Scientist: The target is a STAS domain-containing protein from Methanosphaera: MVKELEVVNIIPRILSIGEIAKELFKEINKISDNEIILNFKGVEYMCVSFAQEYGHQKKLSKKKITETNISKENENLLNLSKNLYIY

The starting design is a 66-residue minibinder: SREAEALIRRKAPNISPGKLYVLVQAAIEYKMKGTERSRRKALINFRKLGVNISESELDAIAAVVN

The predicted pose of the binder on its target:
């Protein structure tokens, strides 16, 4: 089934480092559901490093991840940053 | 943010608004962290989005971001 998570209940409202994305997916991976809706309501800031790590973690995940309540700016950041991952 | 955007548009006059936003955010991240690693990452992000700048140009952009 589908599980919805409010990301601000799991991670900070200010997404200032890539490690926060790693922590988010660590929690997602504990959930048995195969489809996860991540609700970004309340997120105040997202840096490029978070968006890059998020994209990397999402690519590695076997779950279907859908995002909701993302500002246009943060959606753009996520979309463009998945091609910008820096190891 | 308008000053940083103007400096970036000087180097890439046809940059899309979406890419411009990402590069401003990369410069903000460099300003906030202040490390050599973050500076290098910002330069790489600029290059990957088609904007080749020098370190001094990045520093000028970072100086005017908020």
């Amino acid at each position: 089934m589908v599980k919805e998570l409010e990301v601000v209940n799991i991670i900070p409202r200010i997404l200032s480092i890539g490690e926060i994305a790693k922590e988010l997916f660590k929690e997602i991976n504990k959930i048995s559901d195969n489809e996860i809706i991540l609700n970004f309501k309340g997120v105040e800031y997202m840096c490029v490093s978070f968006a890059q790590e998020y994209g990397h973690q999402k690519k590695l995940s076997k779950k279907k991840i859908t995002e909701t309540n993302i500002s246009k700016e943060n959606e753009n950041l996520l979309n463009l940053s998945k091609n910008l991952y820096i190891y | 943010s308008r000053e940083a955007e103007a400096l970036i548009r000087r180097k890439a006059p046809n940059i899309s608004p979406g890419k411009l936003y990402v590069l401003v955010q990369a410069a903000i991240e460099y300003k906030m962290k202040g490390t050599e690693r973050s500076r290098r990452k910002a330069l790489i992000n600029f290059r990957k989005l088609g904007v080749n700048i020098s370190e001094s140009e990045l520093d000028a952009i970072a100086a005017v971001v908020n």

Where does it sit?

Colleague: Its helices 2 and 3 cover a site that includes the target's nonpolar Val48, Leu77, Leu80, Leu84 and Ile86 and polar Ser49, Gln52, Glu73 and Asn76. All structures and outcomes here are computed predictions, judged at the interface, rather than measurements.

Scientist: The first trial is I28V+K33Q, in binder helix 2. Ile28 grazes target Tyr45, and Lys33 grazes target Ser16, Ile17 and Ser49. What happens?

Colleague: The modelled interface improves, so this becomes the template, the best design so far and the basis for comparison. The light contacts persist, except with Ser49, and don't explain the gain.

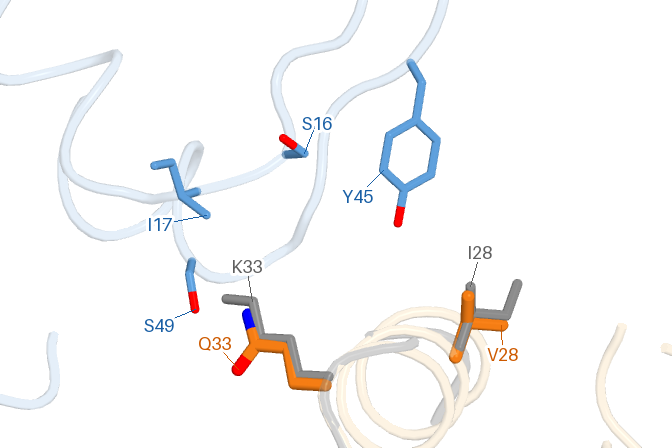
I28V+K33Q, with old side chains gray, new ones orange, and target Ser16, Ile17, Tyr45 and Ser49 blue. The close-ups each come from a single predicted structure, whose polar contacts are dashed; the discussion ignores those that don't recur across predictions.

Scientist: And E29N+L49F? Binder Glu29 lies against target Cys47 and hydrogen-bonds to Ser49 and the backbone of Val48 and Ser49. Binder Leu49 meets target Leu84.

Colleague: The modelled interface deteriorates sharply, leaving no reliable placement. Asparagine may be too short for those bonds, though either substitution could be responsible.

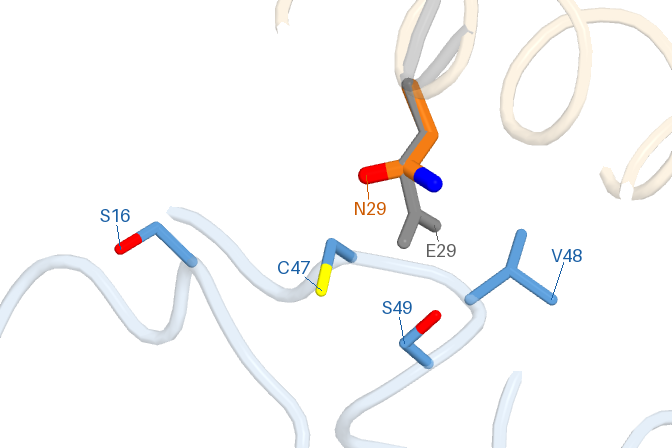
E29N on the earlier pose, beside target Cys47, Val48 and Ser49.

Scientist: What about Y21F, where tyrosine rests against target Glu73?

Colleague: A large deterioration follows, and the pose is uncertain. Only the hydroxyl is removed, suggesting that it matters near the acidic Glu73.

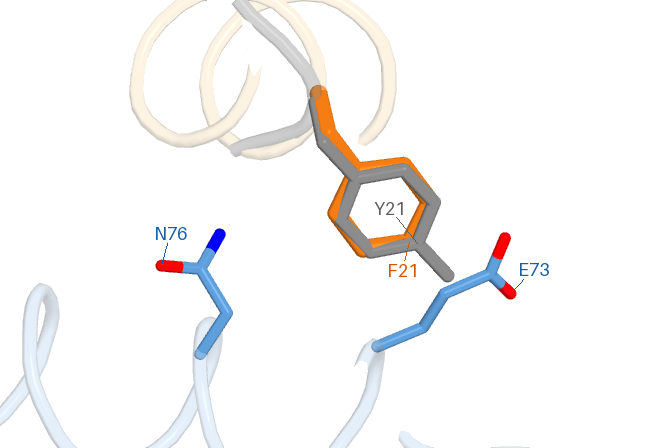
Y21F beside target Glu73 and Asn76.

Scientist: R37N+K48E changes helix 3. Arg37 brushes target Tyr87, while Lys48 contacts target Leu84 and hydrogen-bonds to the Tyr85 backbone.

Colleague: The interface deteriorates badly, with no dependable pose predicted. Glutamate cannot donate a hydrogen bond as lysine does, which may contribute.

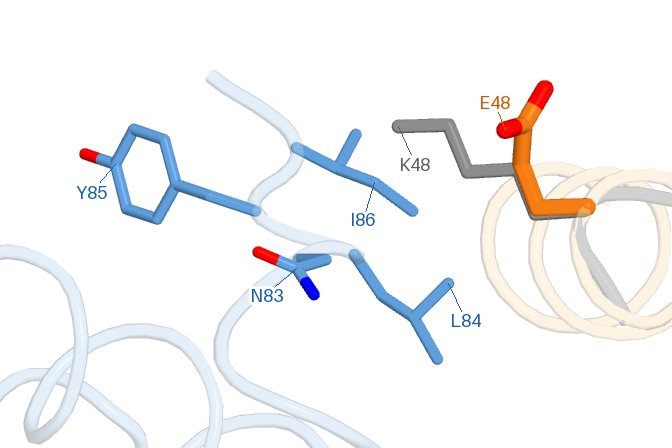
K48E on the earlier pose, near target Leu84 and Tyr85.

Scientist: And A26G+N45Q? Ala26 just reaches target Val48, and Asn45 hydrogen-bonds to target Gln52.

Colleague: This brings a steep deterioration and unresolved docking. Glycine may loosen helix 2, or the longer glutamine may misplace its amide.

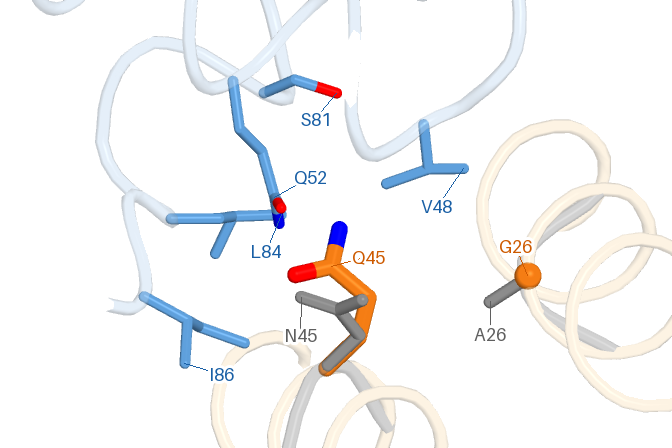
A26G+N45Q on the earlier pose, near target Val48 and Gln52.

Scientist: In K41F+I44V, both original residues touch target Ile86, and Lys41 hydrogen-bonds to target Ser49.

Colleague: The modelled interface deteriorates greatly, and the binder's position is unclear. Phenylalanine cannot make that bond and valine offers less packing surface, so either might hurt.

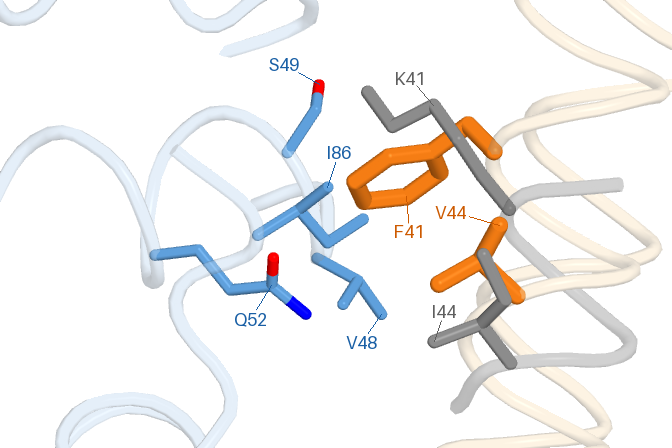
K41F+I44V beside target Ser49 and Ile86.

Scientist: How about K48Y+L49A? Both old side chains lean on target Leu84, with Lys48 also bonding to the target backbone.

Colleague: The deterioration is severe, with no convincing arrangement. Alanine probably covers Leu84 poorly, and tyrosine may not fit where flexible lysine does.

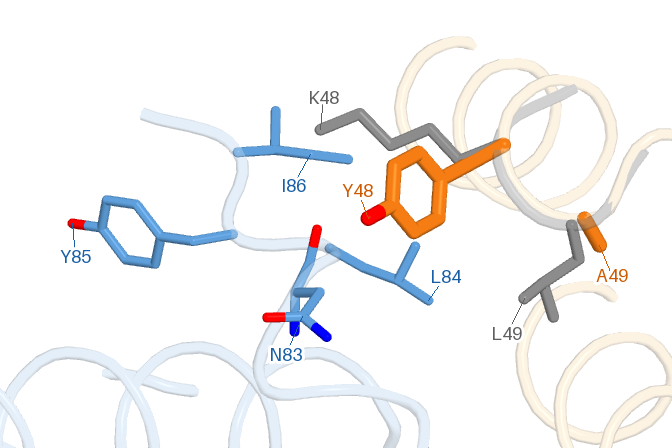
K48Y+L49A on the earlier pose, near target Leu84 and Tyr85.

Scientist: K19L+L49M replaces a lysine skimming target Leu80 and the leucine against target Leu84.

Colleague: Again the modelled interface deteriorates sharply, without a trustworthy pose. Leucine's branched shape may matter at binder position 49, but no trial changes it alone.

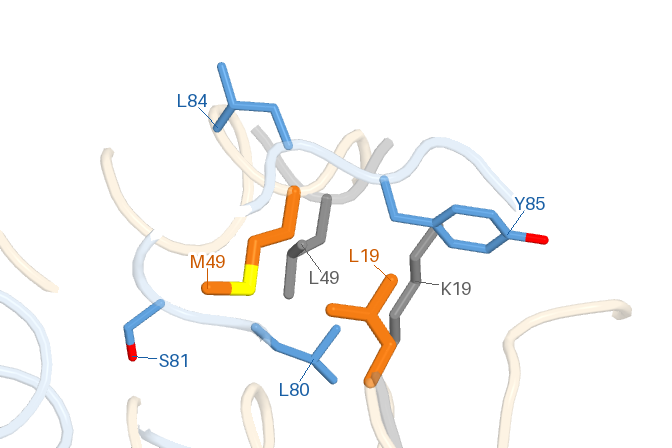
K19L+L49M beside target Leu80 and Leu84.

Scientist: And V22P+E29Q? Val22 sits on target Leu77 and Leu80, and Glu29 bonds to target Val48 and Ser49.

Colleague: It deteriorates heavily, and the prediction settles on no placement. Proline likely disrupts helix 2, while glutamine lacks the charge that suits backbone NH groups.

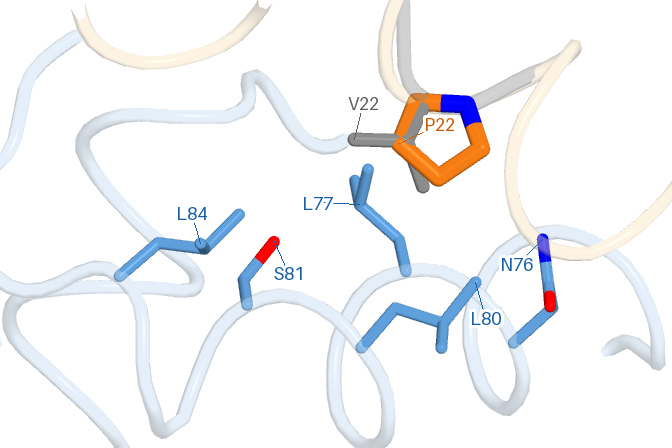
V22P on the earlier pose, near target Leu77 and Leu80.

Scientist: What of G18L+Y21W? The Gly18 backbone hydrogen-bonds to target Asn76, and Tyr21 meets target Glu73.

Colleague: The model shows a major deterioration and doubtful docking. Added bulk or loss of the tyrosine hydroxyl could account for it.

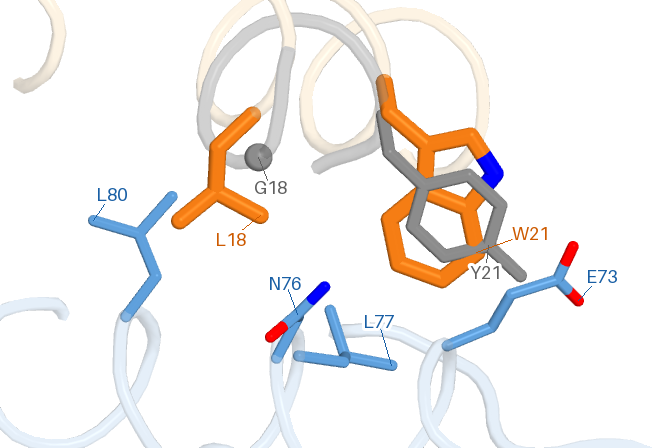
G18L+Y21W beside target Glu73 and Asn76.

Scientist: Y21Q+K41F replaces that same tyrosine and the lysine contacting target Ser49 and Ile86.

Colleague: The modelled interface deteriorates drastically, with no credible pose. Losing the ring at 21 or the amine at 41 could each be costly.

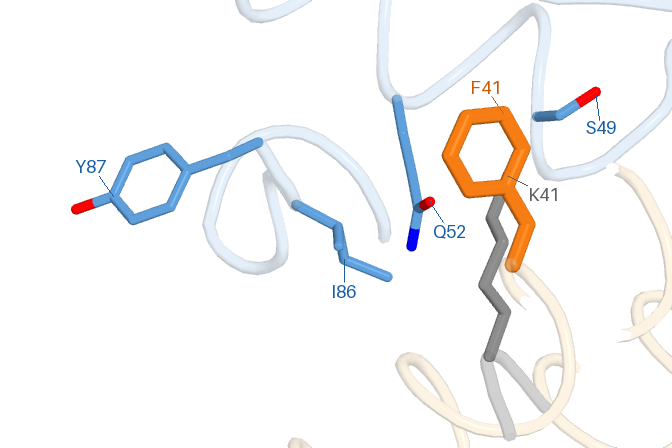
K41F beside target Ser49, Gln52 and Ile86.

Scientist: And G18D+V22F? Gly18 has its backbone bond to target Asn76, and Val22 touches target Leu77 and Leu80.

Colleague: The modelled interface improves greatly, and both substitutions join the template. Asp18 rests against Asn76, while Phe22 spans target Val48, Leu77, Leu80 and Leu84. Binder Gln25 also gains a hydrogen bond to target Tyr45. The ring plausibly fills a nonpolar patch that valine only partly covers, though the two substitutions' contributions cannot be separated.

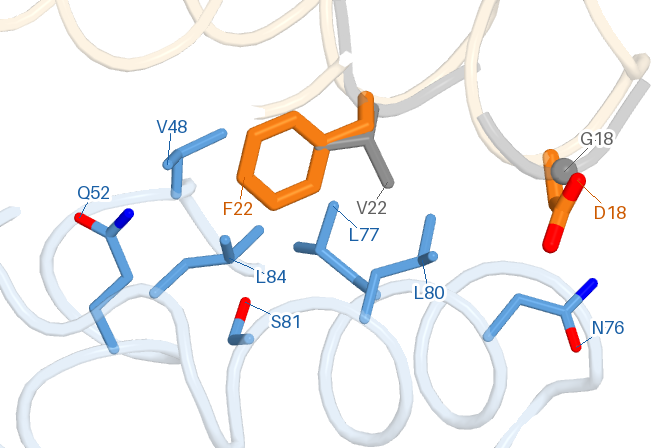
G18D+V22F among target Val48, Asn76, Leu77, Leu80 and Leu84.

Scientist: What does E29R do? Glu29 now packs against target Cys47 and Ser49, keeping its hydrogen bonds.

Colleague: It causes a large deterioration, and the binder cannot be placed reliably. Backbone NH groups need an acceptor, so a long, positive donor probably clashes with the site's chemistry.

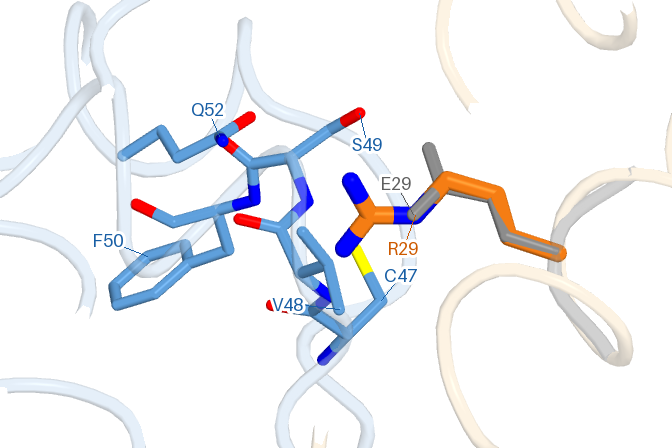
E29R on the earlier pose, near target Cys47, Val48 and Ser49.

Scientist: And Q25N+A26L? Gln25 bonds to target Tyr45, and Ala26 lightly touches target Val48.

Colleague: The modelled interface deteriorates steeply. Yet Asn25 keeps that bond and adds others to the backbone of target Met46 and Val48, and both new residues pack against Val48. Binder Phe22 also reaches target Ser81, and binder Lys41 bonds to target Gln52. These contacts don't explain the loss.

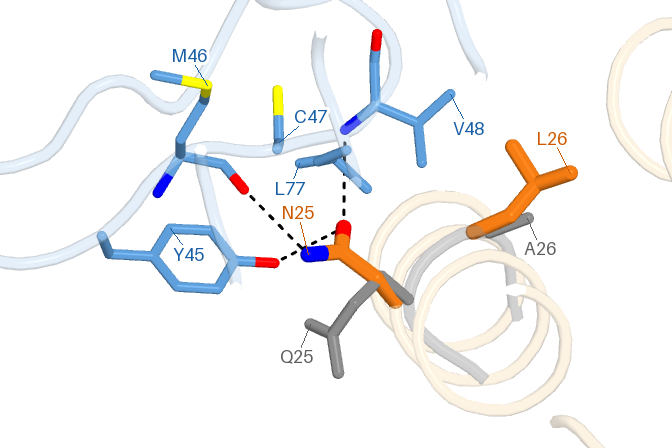
Q25N+A26L beside target Tyr45, Met46 and Val48.

Scientist: D18I+F22R replaces the aspartate on target Asn76 and the ring on the nonpolar patch.

Colleague: A severe deterioration results, with the pose undetermined. Burying arginine's charge among leucines is a likely cost, although Ile18 may contribute.

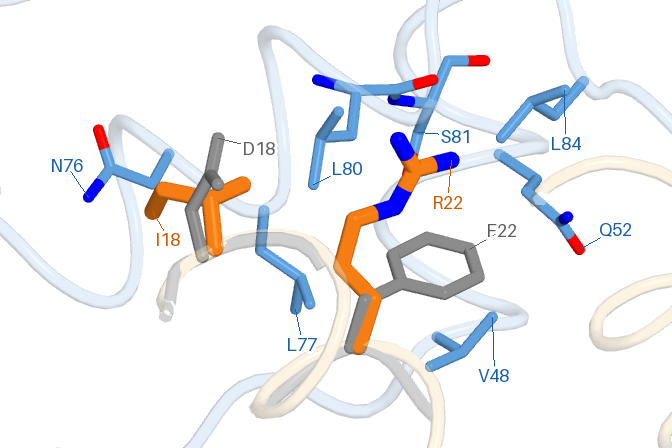
D18I+F22R on the earlier pose, near target Asn76, Leu77, Leu80 and Leu84.

Scientist: How about E29D+I44Y? Glu29 bonds to target Val48 and Ser49, and Ile44 contacts target Ile86.

Colleague: The interface deteriorates greatly, and no firm placement is predicted. Aspartate keeps the charge but may lack the reach, while tyrosine may crowd Ile86.

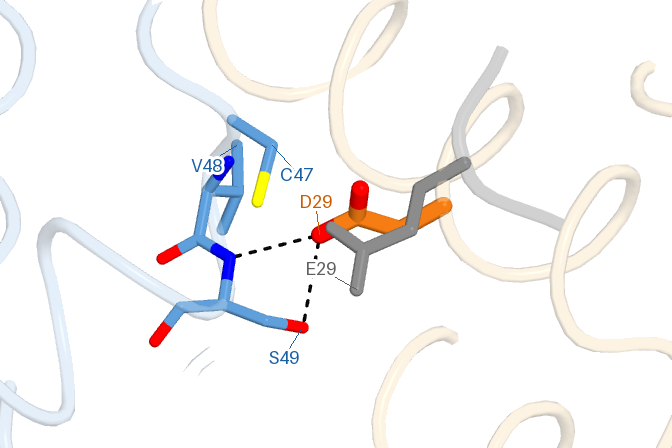
E29D beside target Cys47, Val48 and Ser49.

Scientist: And F22N alone, replacing the ring against target Val48 and the leucines?

Colleague: That brings a sharp deterioration and an unsettled pose. A small polar amide presumably cannot replace the ring's nonpolar packing.

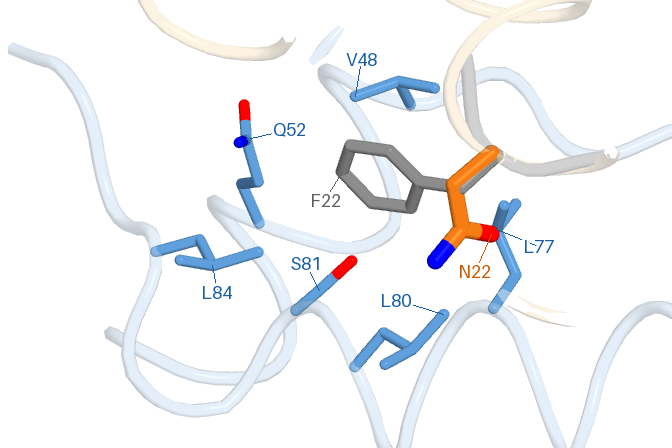
F22N on the earlier pose, near target Val48, Leu77, Leu80 and Leu84.

Scientist: What about K19E? In the template, Lys19 lies against target Leu80.

Colleague: The modelled interface improves, and the template takes on Glu19, which still contacts Leu80. Binder Phe22 gains target Ser81, while binder Lys41 loses its packing with target Ile86. A subtle repositioning may help, but the contacts don't show why the reversed charge is favored.

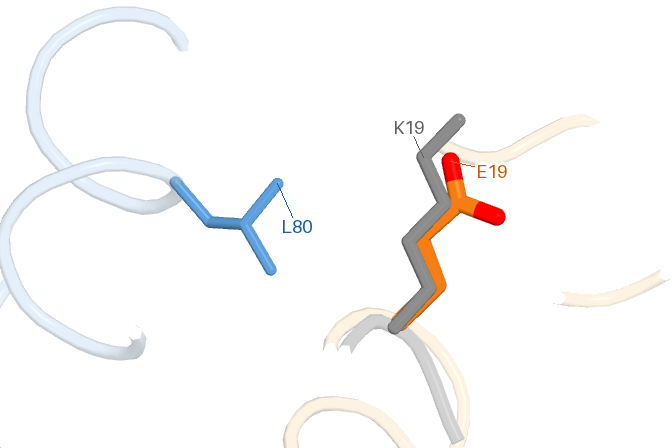
K19E beside target Leu80.

Scientist: And F22Y? Phe22 now touches target Val48, Leu77, Leu80, Ser81 and Leu84.

Colleague: The modelled interface deteriorates by a wide margin. Tyrosine keeps those contacts and adds a hydrogen bond to target Gln52, which perhaps fails to repay the cost of burying its hydroxyl.

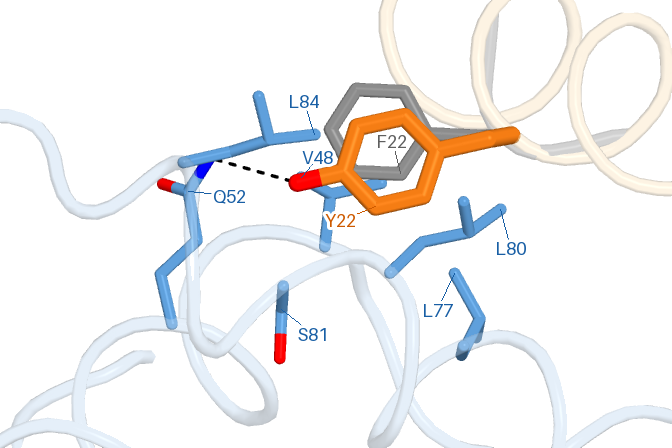
F22Y among target Val48, Gln52, Leu77, Leu80, Ser81 and Leu84.

Scientist: Which design is best overall?

Colleague: The one carrying G18D+K19E+V22F+I28V+K33Q, whose interface is confidently predicted and greatly improved over the start. Its sequence is: SREAEALIRRKAPNISPDELYFLVQAAVEYKMQGTERSRRKALINFRKLGVNISESELDAIAAVVN

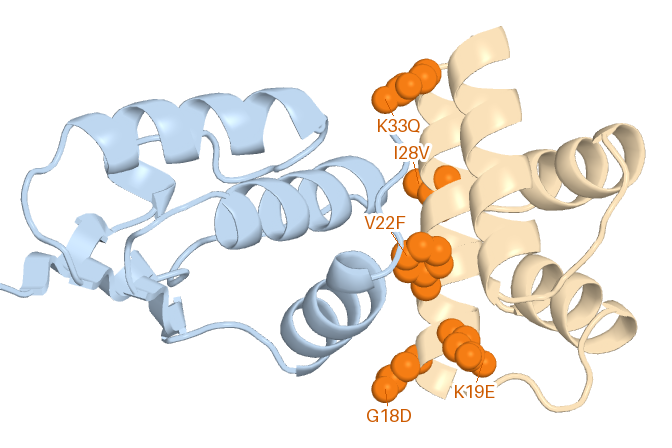
The final complex, with the target pale blue, the binder pale orange and the changed side chains as orange spheres.

Scientist: So what does this target want from a binder?

Colleague: On helix 2, the predictions favor phenylalanine at 22 against the target's nonpolar patch, glutamate at 29 accepting hydrogen bonds from target Val48 and Ser49, and tyrosine at 21 against target Glu73 and Leu77. Around them, binder Asp18 and Gln25 hydrogen-bond to target Asn76 and Tyr45 respectively, and binder Glu19 rests on target Leu80.

On helix 3, they favor keeping polar Lys41 and Asn45 for bonds to target Ser49 and Gln52, with Ile44, Lys48 and Leu49 covering target Leu84 and Ile86, though that evidence comes from paired substitutions.

They disfavor polar groups at 22, a positive charge at 29 and removing the hydroxyl at 21, and probably helix breakers within helix 2. Extra hydrogen bonds alone do not ensure a better modelled interface.